A binder for this site on TonB, an energy transducer from Xanthocytophaga, has two chemical tasks. It must meet the hydrogen-bonding groups along the edge of a strand, and fit a neighbouring helical surface where nonpolar and polar side chains lie close together. The binder here is a nanobody. All structures and binding outcomes are computed from models of the complex, not measured.

Target sequence: MISSTQKEEYPIDTTAFTDSVAFCACFIEQIPEFPGGRWELAQYLHQNIRWPTTATDASGVVYIRFLVNTDGSISNIEVIKGIHPDFDAEAVRVVQHMPKWKPGKSYGEIIAQEYTLPIRFILSSNSPN

Starting nanobody: QVQLQESGGGLVQAGGSLRLSCAASGSTLGSYNVGWYRQAPGKEREQVAGIRIDGSTRYADSVKGRFTISRDNDTVYLQMNSLKPEDTAVYYCAAFTFELEEIITIRIYWGQGTQVTVSS

This is the structural model for those sequences.
């Protein structure tokens, strides 16, 4: 029995979910979301990514993991897979400056939840010969 | 495929000015964040200026007050004033666009570079 200290739980319709609630260890109602959704997240990244201070030929996907806290704040920012120090550092910077997110939800409760954000950088070749 | 063409480089005396241009062949730069970079012999390439789609700009400390980045329709410029011998380098423009796919993607294009030589 998991006890919470201070809960006004929103009740799940138990007649429809009696078996489902018993097995709902997997029941996630919402994942964390950038304010305004995925399009706004993409616009934020596009507008706030700064050019690296050193040029690079690297291409690939930077994977940034961070915790979205119950108040929407971001902590524990970590590059779990990077491509180049300049791009990795810039990705960390833009995540640090994000507005508060909409936090995740489980069993009617707002929860702290990790989010992994992949950002792909593609260097398009312009070498003629 | 988008190709960037820099122009406006050359030989200039210290204290002089040059204006570099960057244009895309086969596409437009209207949806791009654009940066100017330079690489001197034996050194790593460095960003000297950038301009975002919203018109905001950024400069390296070594060129603040002397260089100005701007855009006009589909062309991006770098006005370089009060040039010094240490500004001698190949100057590159780079353009960034984004694509909303399964993974948010930022695509980067580089120009071929234009030589700037500042004689003392």

Residues are numbered sequentially along each chain, without an antibody numbering scheme. Every swap is in the binder and is made on the best design so far.

## Step 1: Asp54Arg

Asp54, in CDR2, has no lasting contact with the target. The model suggests that Asp54Arg leaves affinity about where it was. The variant's placement is uncertain, so its contacts cannot be read, and the swap is not kept.

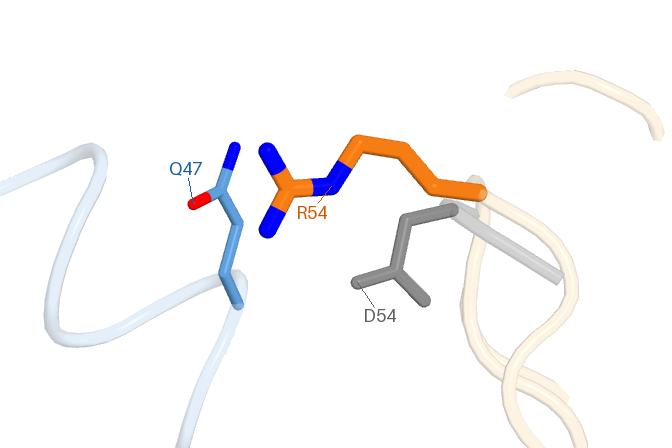
Asp54Arg overlaid on the earlier pose near target Gln47, with the old side chain gray, the new one orange and the target blue. Here and below, any dashes link polar atoms that lie close in one sampled model; the discussion ignores those that don't recur across predictions.

## Step 2: Arg107Glu

Arg107, in CDR3, rests against target Ile122. There is reason to expect that Arg107Glu makes binding weaker. No reliable pose emerges; either the shorter side chain or the reversed charge could be responsible. Arg107 stays.

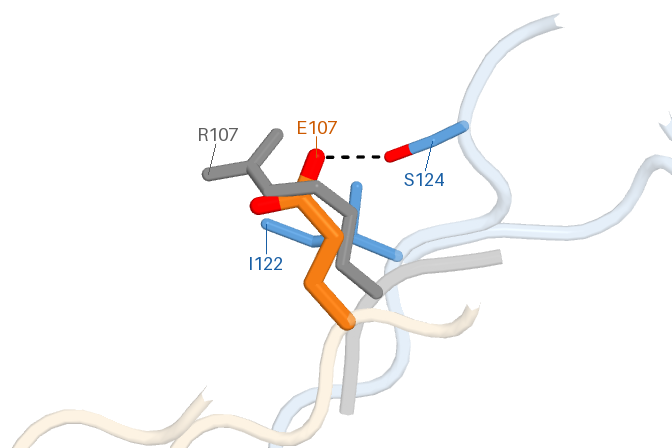
Arg107Glu beside target Ile122 and Ser124.

## Step 3: Ile104Gln

Ile104, in CDR3, lies against Leu41, Ala42 and Leu45 of the target helix while its backbone pairs with target Arg120. The predicted outcome of Ile104Gln is a loss. The complex becomes uncertain, plausibly because this nonpolar patch offers an amide little compensation for shedding water. Ile104 stays.

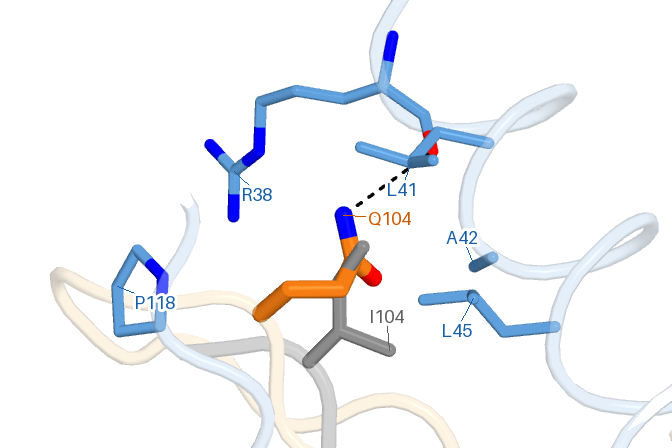
Ile104Gln among target Arg38, Leu41, Ala42, Leu45 and Pro118.

## Step 4: Phe98Met

Phe98, in CDR3, covers target Trp39, Ala42, Gln43 and His46. The model suggests that Phe98Met raises affinity. Methionine keeps all these partners except Gln43, and hydrogen bonds appear from binder Arg52 to target Asn48 and from the binder's Phe96 backbone to target His46. A flexible chain may let the loop settle better than a rigid ring does. Met98 is carried forward.

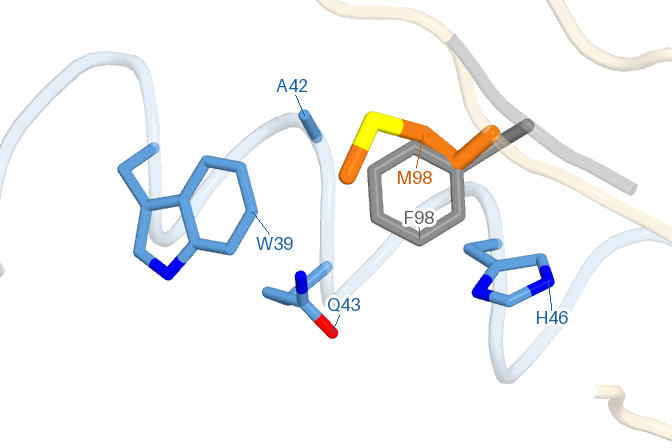
Phe98Met against target Trp39, Ala42, Gln43 and His46.

## Step 5: Ile103Tyr

Ile103, in CDR3, touches Val61, Pro118, Ile119 and Arg120 on the target's strands. Ile103Tyr is expected to make binding neither stronger nor weaker. Tyrosine gains a hydrogen bond to target Tyr63 but gives up Ile119, perhaps an even trade. Ile103 stays.

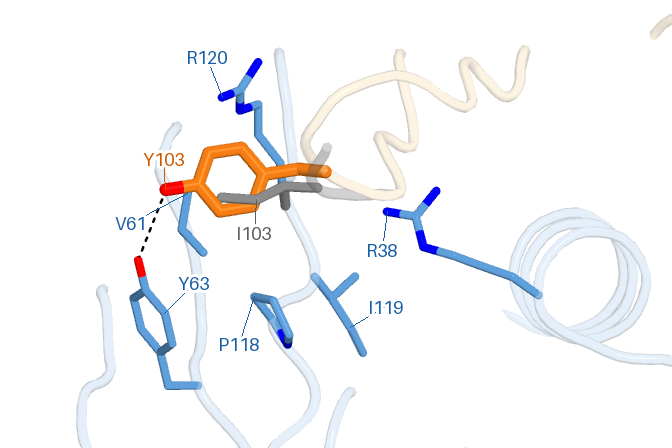
Ile103Tyr near target Val61, Tyr63, Pro118, Ile119 and Arg120.

## Step 6: Arg107Asn

Arg107 now contacts target Ile122 and Ser124, and hydrogen-bonds to the latter. For engagement of the target, Arg107Asn is a predicted loss. Asparagine only grazes both residues, and binder Arg52 loses its bond to target Asn48. Since neutral asparagine and acidic glutamate both fall short, arginine's reach may matter here. It stays.

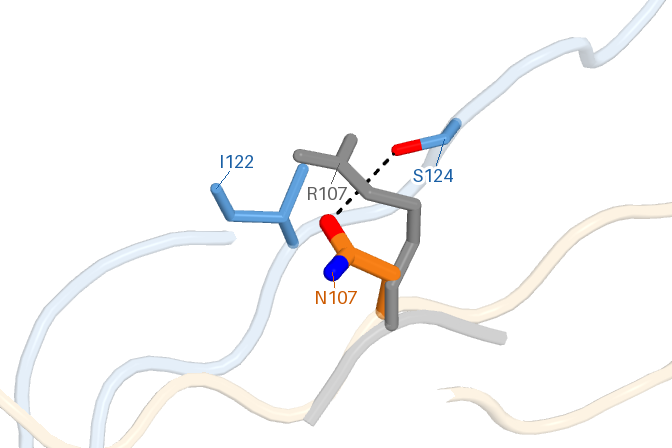
Arg107Asn beside target Ile122 and Ser124.

## Step 7: Arg58His

Arg58, in CDR2, lies against target Arg50, bringing two positive charges together. The model suggests that Arg58His leaves affinity about unchanged. Histidine makes no lasting target contact, and the bond from binder Arg52 to target Asn48 disappears. Any relief of repulsion may be offset by these losses. The swap is not kept.

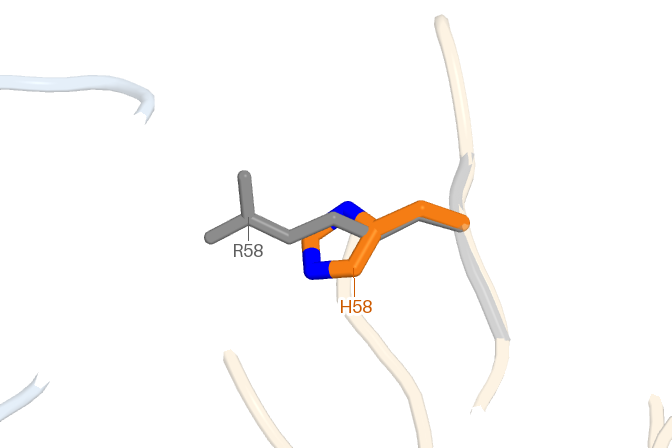
Arg58His, with the old binder overlaid on the new pose and no target residue near enough to draw.

## Step 8: Asn33Val

Asn33, in CDR1, touches target His46 and hydrogen-bonds to its backbone. There is reason to expect that Asn33Val strengthens binding. Valine forfeits that bond but lies against both His46 and Gln47 of the target. A compact nonpolar group seems to suit this end of the helix, and Val33 is carried forward.

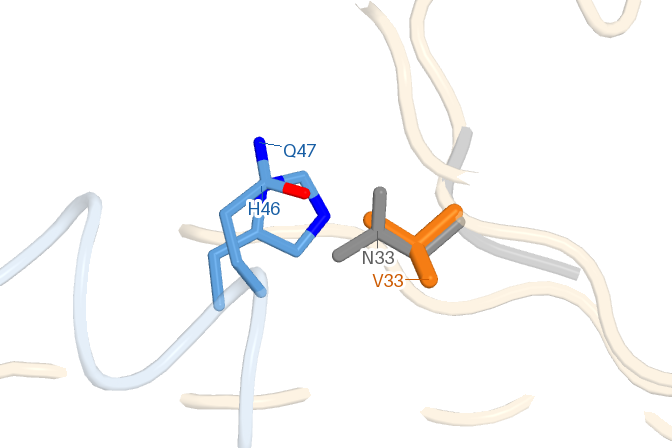
Asn33Val against target His46 and Gln47.

## Step 9: Phe96Tyr + Ile104Met + Ile108Leu + Tyr109Ser

All four positions are in CDR3. Phe96 meets target His46 and Trp51, and Ile104 the helix's nonpolar patch. Ile108 contacts target Trp51 and Leu123, and Tyr109 contacts target Ser124. The predicted outcome of the combination is a loss.

Tyr96 adds hydrogen bonds to the target backbone but leaves Trp51. Met104 exchanges target Leu45 for Arg38, Leu108 keeps the old contacts, and Ser109 only brushes Ser124. Binder Ile106 also shifts off the helix. Altered packing may outweigh the added bonds, though no single swap can be blamed. None is kept.

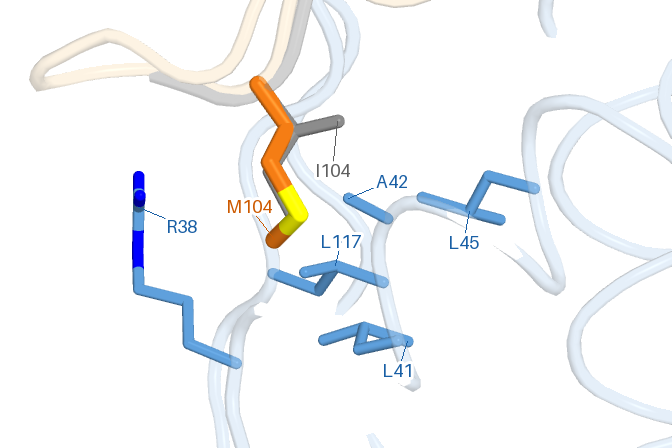
Ile104Met, one of the four swaps, near target Arg38, Leu41, Ala42 and Leu45.

## Step 10: Ile106Leu

Ile106, in CDR3, nestles against target Leu45, His46 and Ile49, while its backbone pairs with target Arg120 and Ile122. The model suggests that Ile106Leu leaves affinity about where it was. Leucine preserves the pairing and trades Leu45 for Ile119, so the two isomers appear to serve similarly. Ile106 stays.

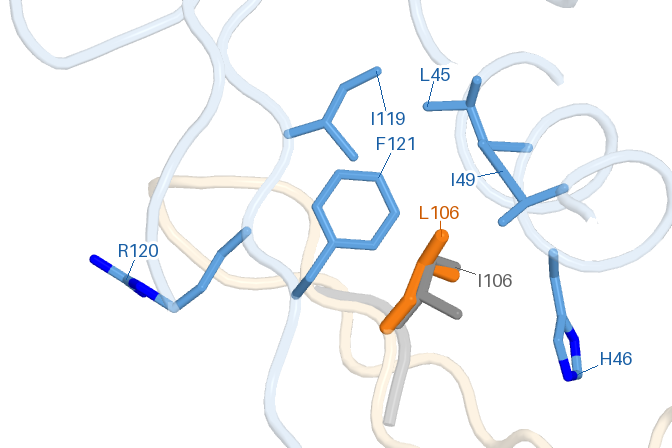
Ile106Leu among target Leu45, His46, Ile49 and Ile119.

## Step 11: Ile106Lys

The same isoleucine bridges the target's helix and strand through those contacts. Ile106Lys is expected to make binding far weaker. The model cannot place the variant with confidence. Burying a charge beside target Leu45 and Ile49 is probably costly, and the swap is dropped.

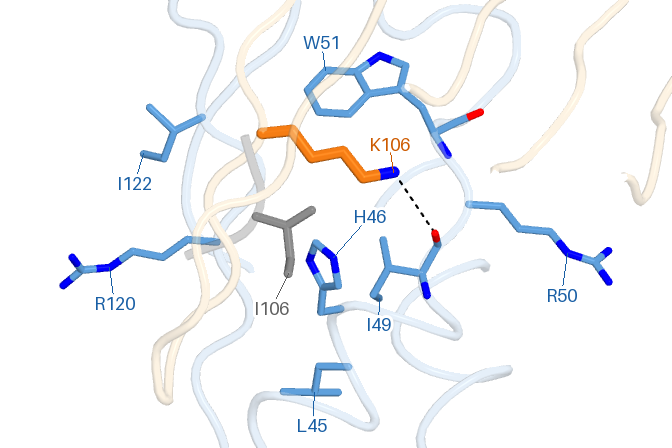
Ile106Lys near target Leu45, His46, Ile49 and Trp51.

## Step 12: Val33Ile

Val33 rests on target His46 and Gln47. The computed outcome of Val33Ile is a loss. Isoleucine touches the same pair, and binder Glu101 even gains a salt bridge to target Arg120, so the contacts do not explain the result. Val33 stays.

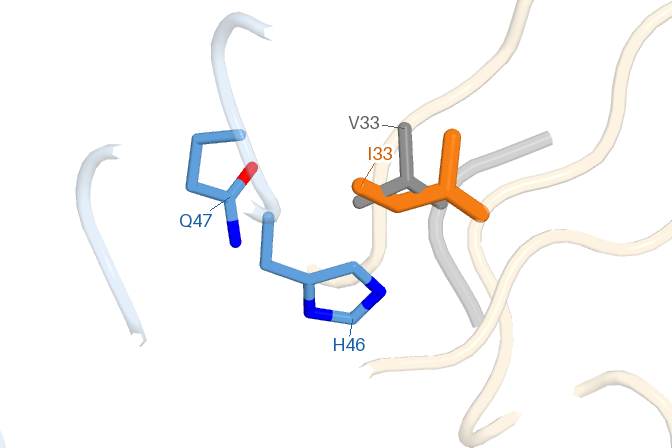
Val33Ile against target His46 and Gln47.

## Step 13: Met98Ser + Glu101Gln + Ile104Thr + Ile106Trp

In CDR3, Met98 contacts target Ala42 and His46, and the Glu101 backbone bonds to target Arg38. Ile104 and Ile106 both lean on the helix and pair with the strand. The model suggests that these swaps together leave affinity far lower. No dependable pose remains. Smaller polar groups at 98 and 104, or crowding at 106, could contribute, but the effects cannot be separated. All four are dropped.

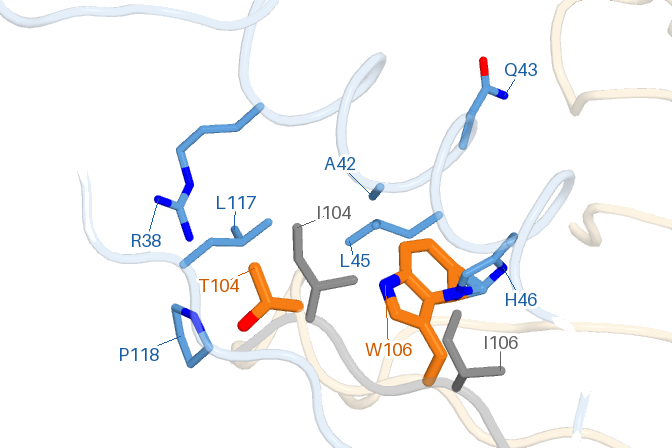
Ile104Thr + Ile106Trp near target Arg38, Ala42, Leu45 and His46.

## Step 14: Arg58Asp + Thr97Arg + Ile106Leu + Ile108Leu

Arg58 sits near the like charge of target Arg50, and Thr97 in CDR3 grazes target His46. Ile106 and Ile108 pair with the strand, their side chains meeting target Leu45, His46 and Ile49, and Trp51 and Leu123, respectively. There is reason to expect that this set makes binding stronger.

Asp58 has no lasting contact, and Arg97 still only grazes His46. Both leucines keep the backbone pairing, with Leu106 trading target Leu45 for Phe121. Binder Ile53 and Asp54 gain backbone hydrogen bonds to target Gln47. Less repulsion and a better-seated CDR2 may help, but no swap can be singled out, and Ile106Leu alone makes little predicted difference. All four are carried forward.

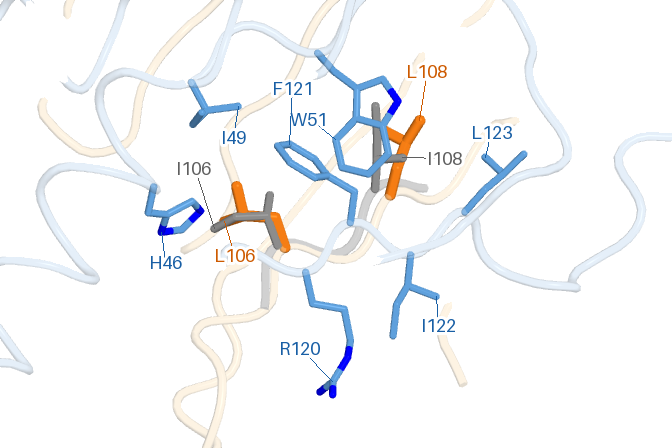
Ile106Leu + Ile108Leu near target His46, Ile49, Trp51, Phe121 and Leu123.

## Step 15: Tyr32Thr + Ile53Thr + Arg97Gln + Leu100Val

Tyr32 in CDR1 and Arg97 lightly touch target His46. Ile53 in CDR2 rests on His46 and bonds through its backbone to target Gln47, while Leu100 in CDR3 contacts target Arg38 and Trp39. The predicted outcome of the four swaps is a loss.

Thr32, Gln97 and Val100 keep their predecessors' partners. Thr53 hydrogen-bonds to Gln47 but leaves His46, and binder Asp54 loses its hold on Gln47. A loosened CDR2 is one possible cause, though no swap is isolated. None is kept.

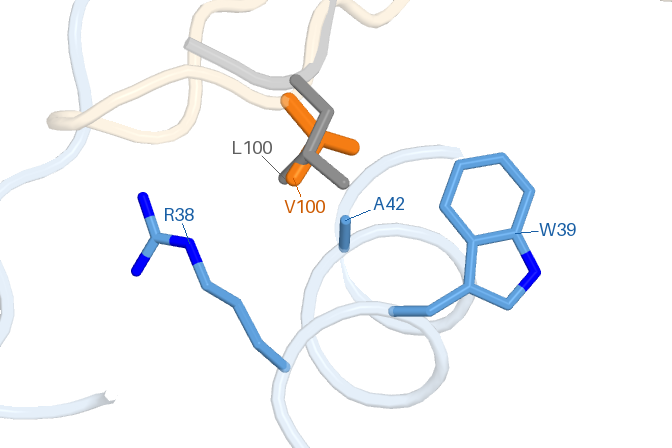
Leu100Val, one of the four swaps, beside target Arg38, Trp39 and Ala42.

## Step 16: Phe96Leu

Phe96 contacts target His46, Ile49 and Trp51, and its backbone bonds to His46. The model suggests that Phe96Leu raises affinity. Leucine keeps that bond and the contacts with His46 and Trp51. Binder Arg52 gains a bond to the target's Gln47 backbone, while binder Ile53 and Asp54 lose bonds to that residue, and Ile104 reaches target Arg38. The smaller side chain may ease the fit, although these mixed changes leave the cause unclear. Leu96 is kept.

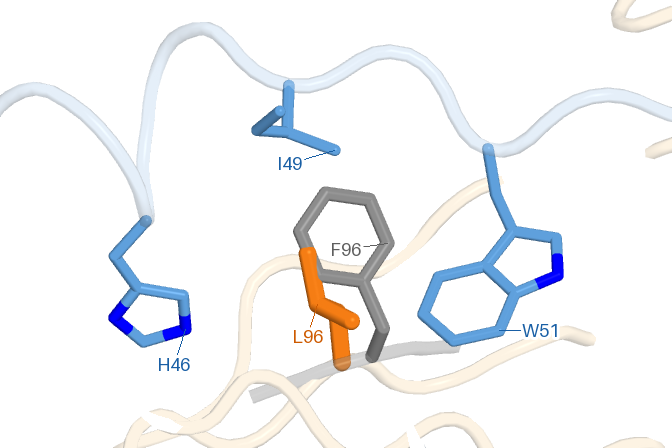
Phe96Leu near target His46, Ile49 and Trp51.

## What this target asks of a binder

The best design overall carries Asn33Val + Arg58Asp + Phe96Leu + Thr97Arg + Phe98Met + Ile106Leu + Ile108Leu. It is predicted to bind far better than the starting nanobody, with a confidently modelled interface.

Final nanobody: QVQLQESGGGLVQAGGSLRLSCAASGSTLGSYVVGWYRQAPGKEREQVAGIRIDGSTDYADSVKGRFTISRDNDTVYLQMNSLKPEDTAVYYCAALRMELEEIITLRLYWGQGTQVTVSS

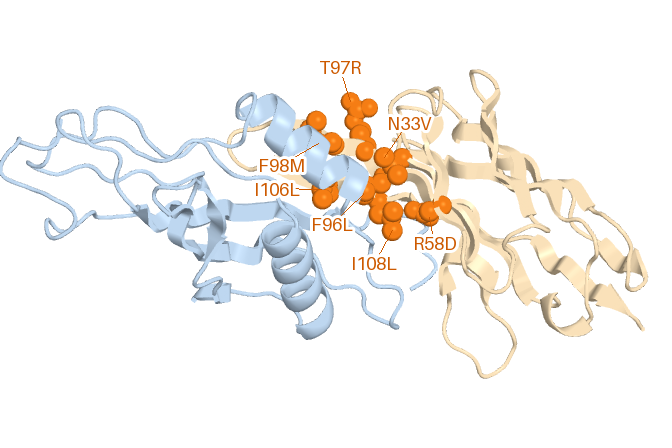
The final complex, with the target pale blue, the binder pale orange and the changed side chains as orange spheres.

The predictions favor a CDR3 whose backbone at 104, 106 and 108 pairs with target Arg120, Ile122 and Ser124. Branched nonpolar side chains suit these positions: isoleucine at 104 against target Leu41, Ala42 and Leu45, and leucine or isoleucine at 106 and 108, toward target Ile49 and Trp51. Around target His46, they favor valine at binder position 33, and leucine at 96 and methionine at 98 over phenylalanine. Position 107 does best with arginine among the residues tried, while 103 accepts isoleucine or tyrosine.

The predictions argue against a polar amide at 104, a positive charge at 106, shorter polar or acidic replacements at 107, and enlarging valine to isoleucine at 33. They also give no reason to prize an extra hydrogen bond or salt bridge by itself: several variants gain one without any predicted improvement in binding.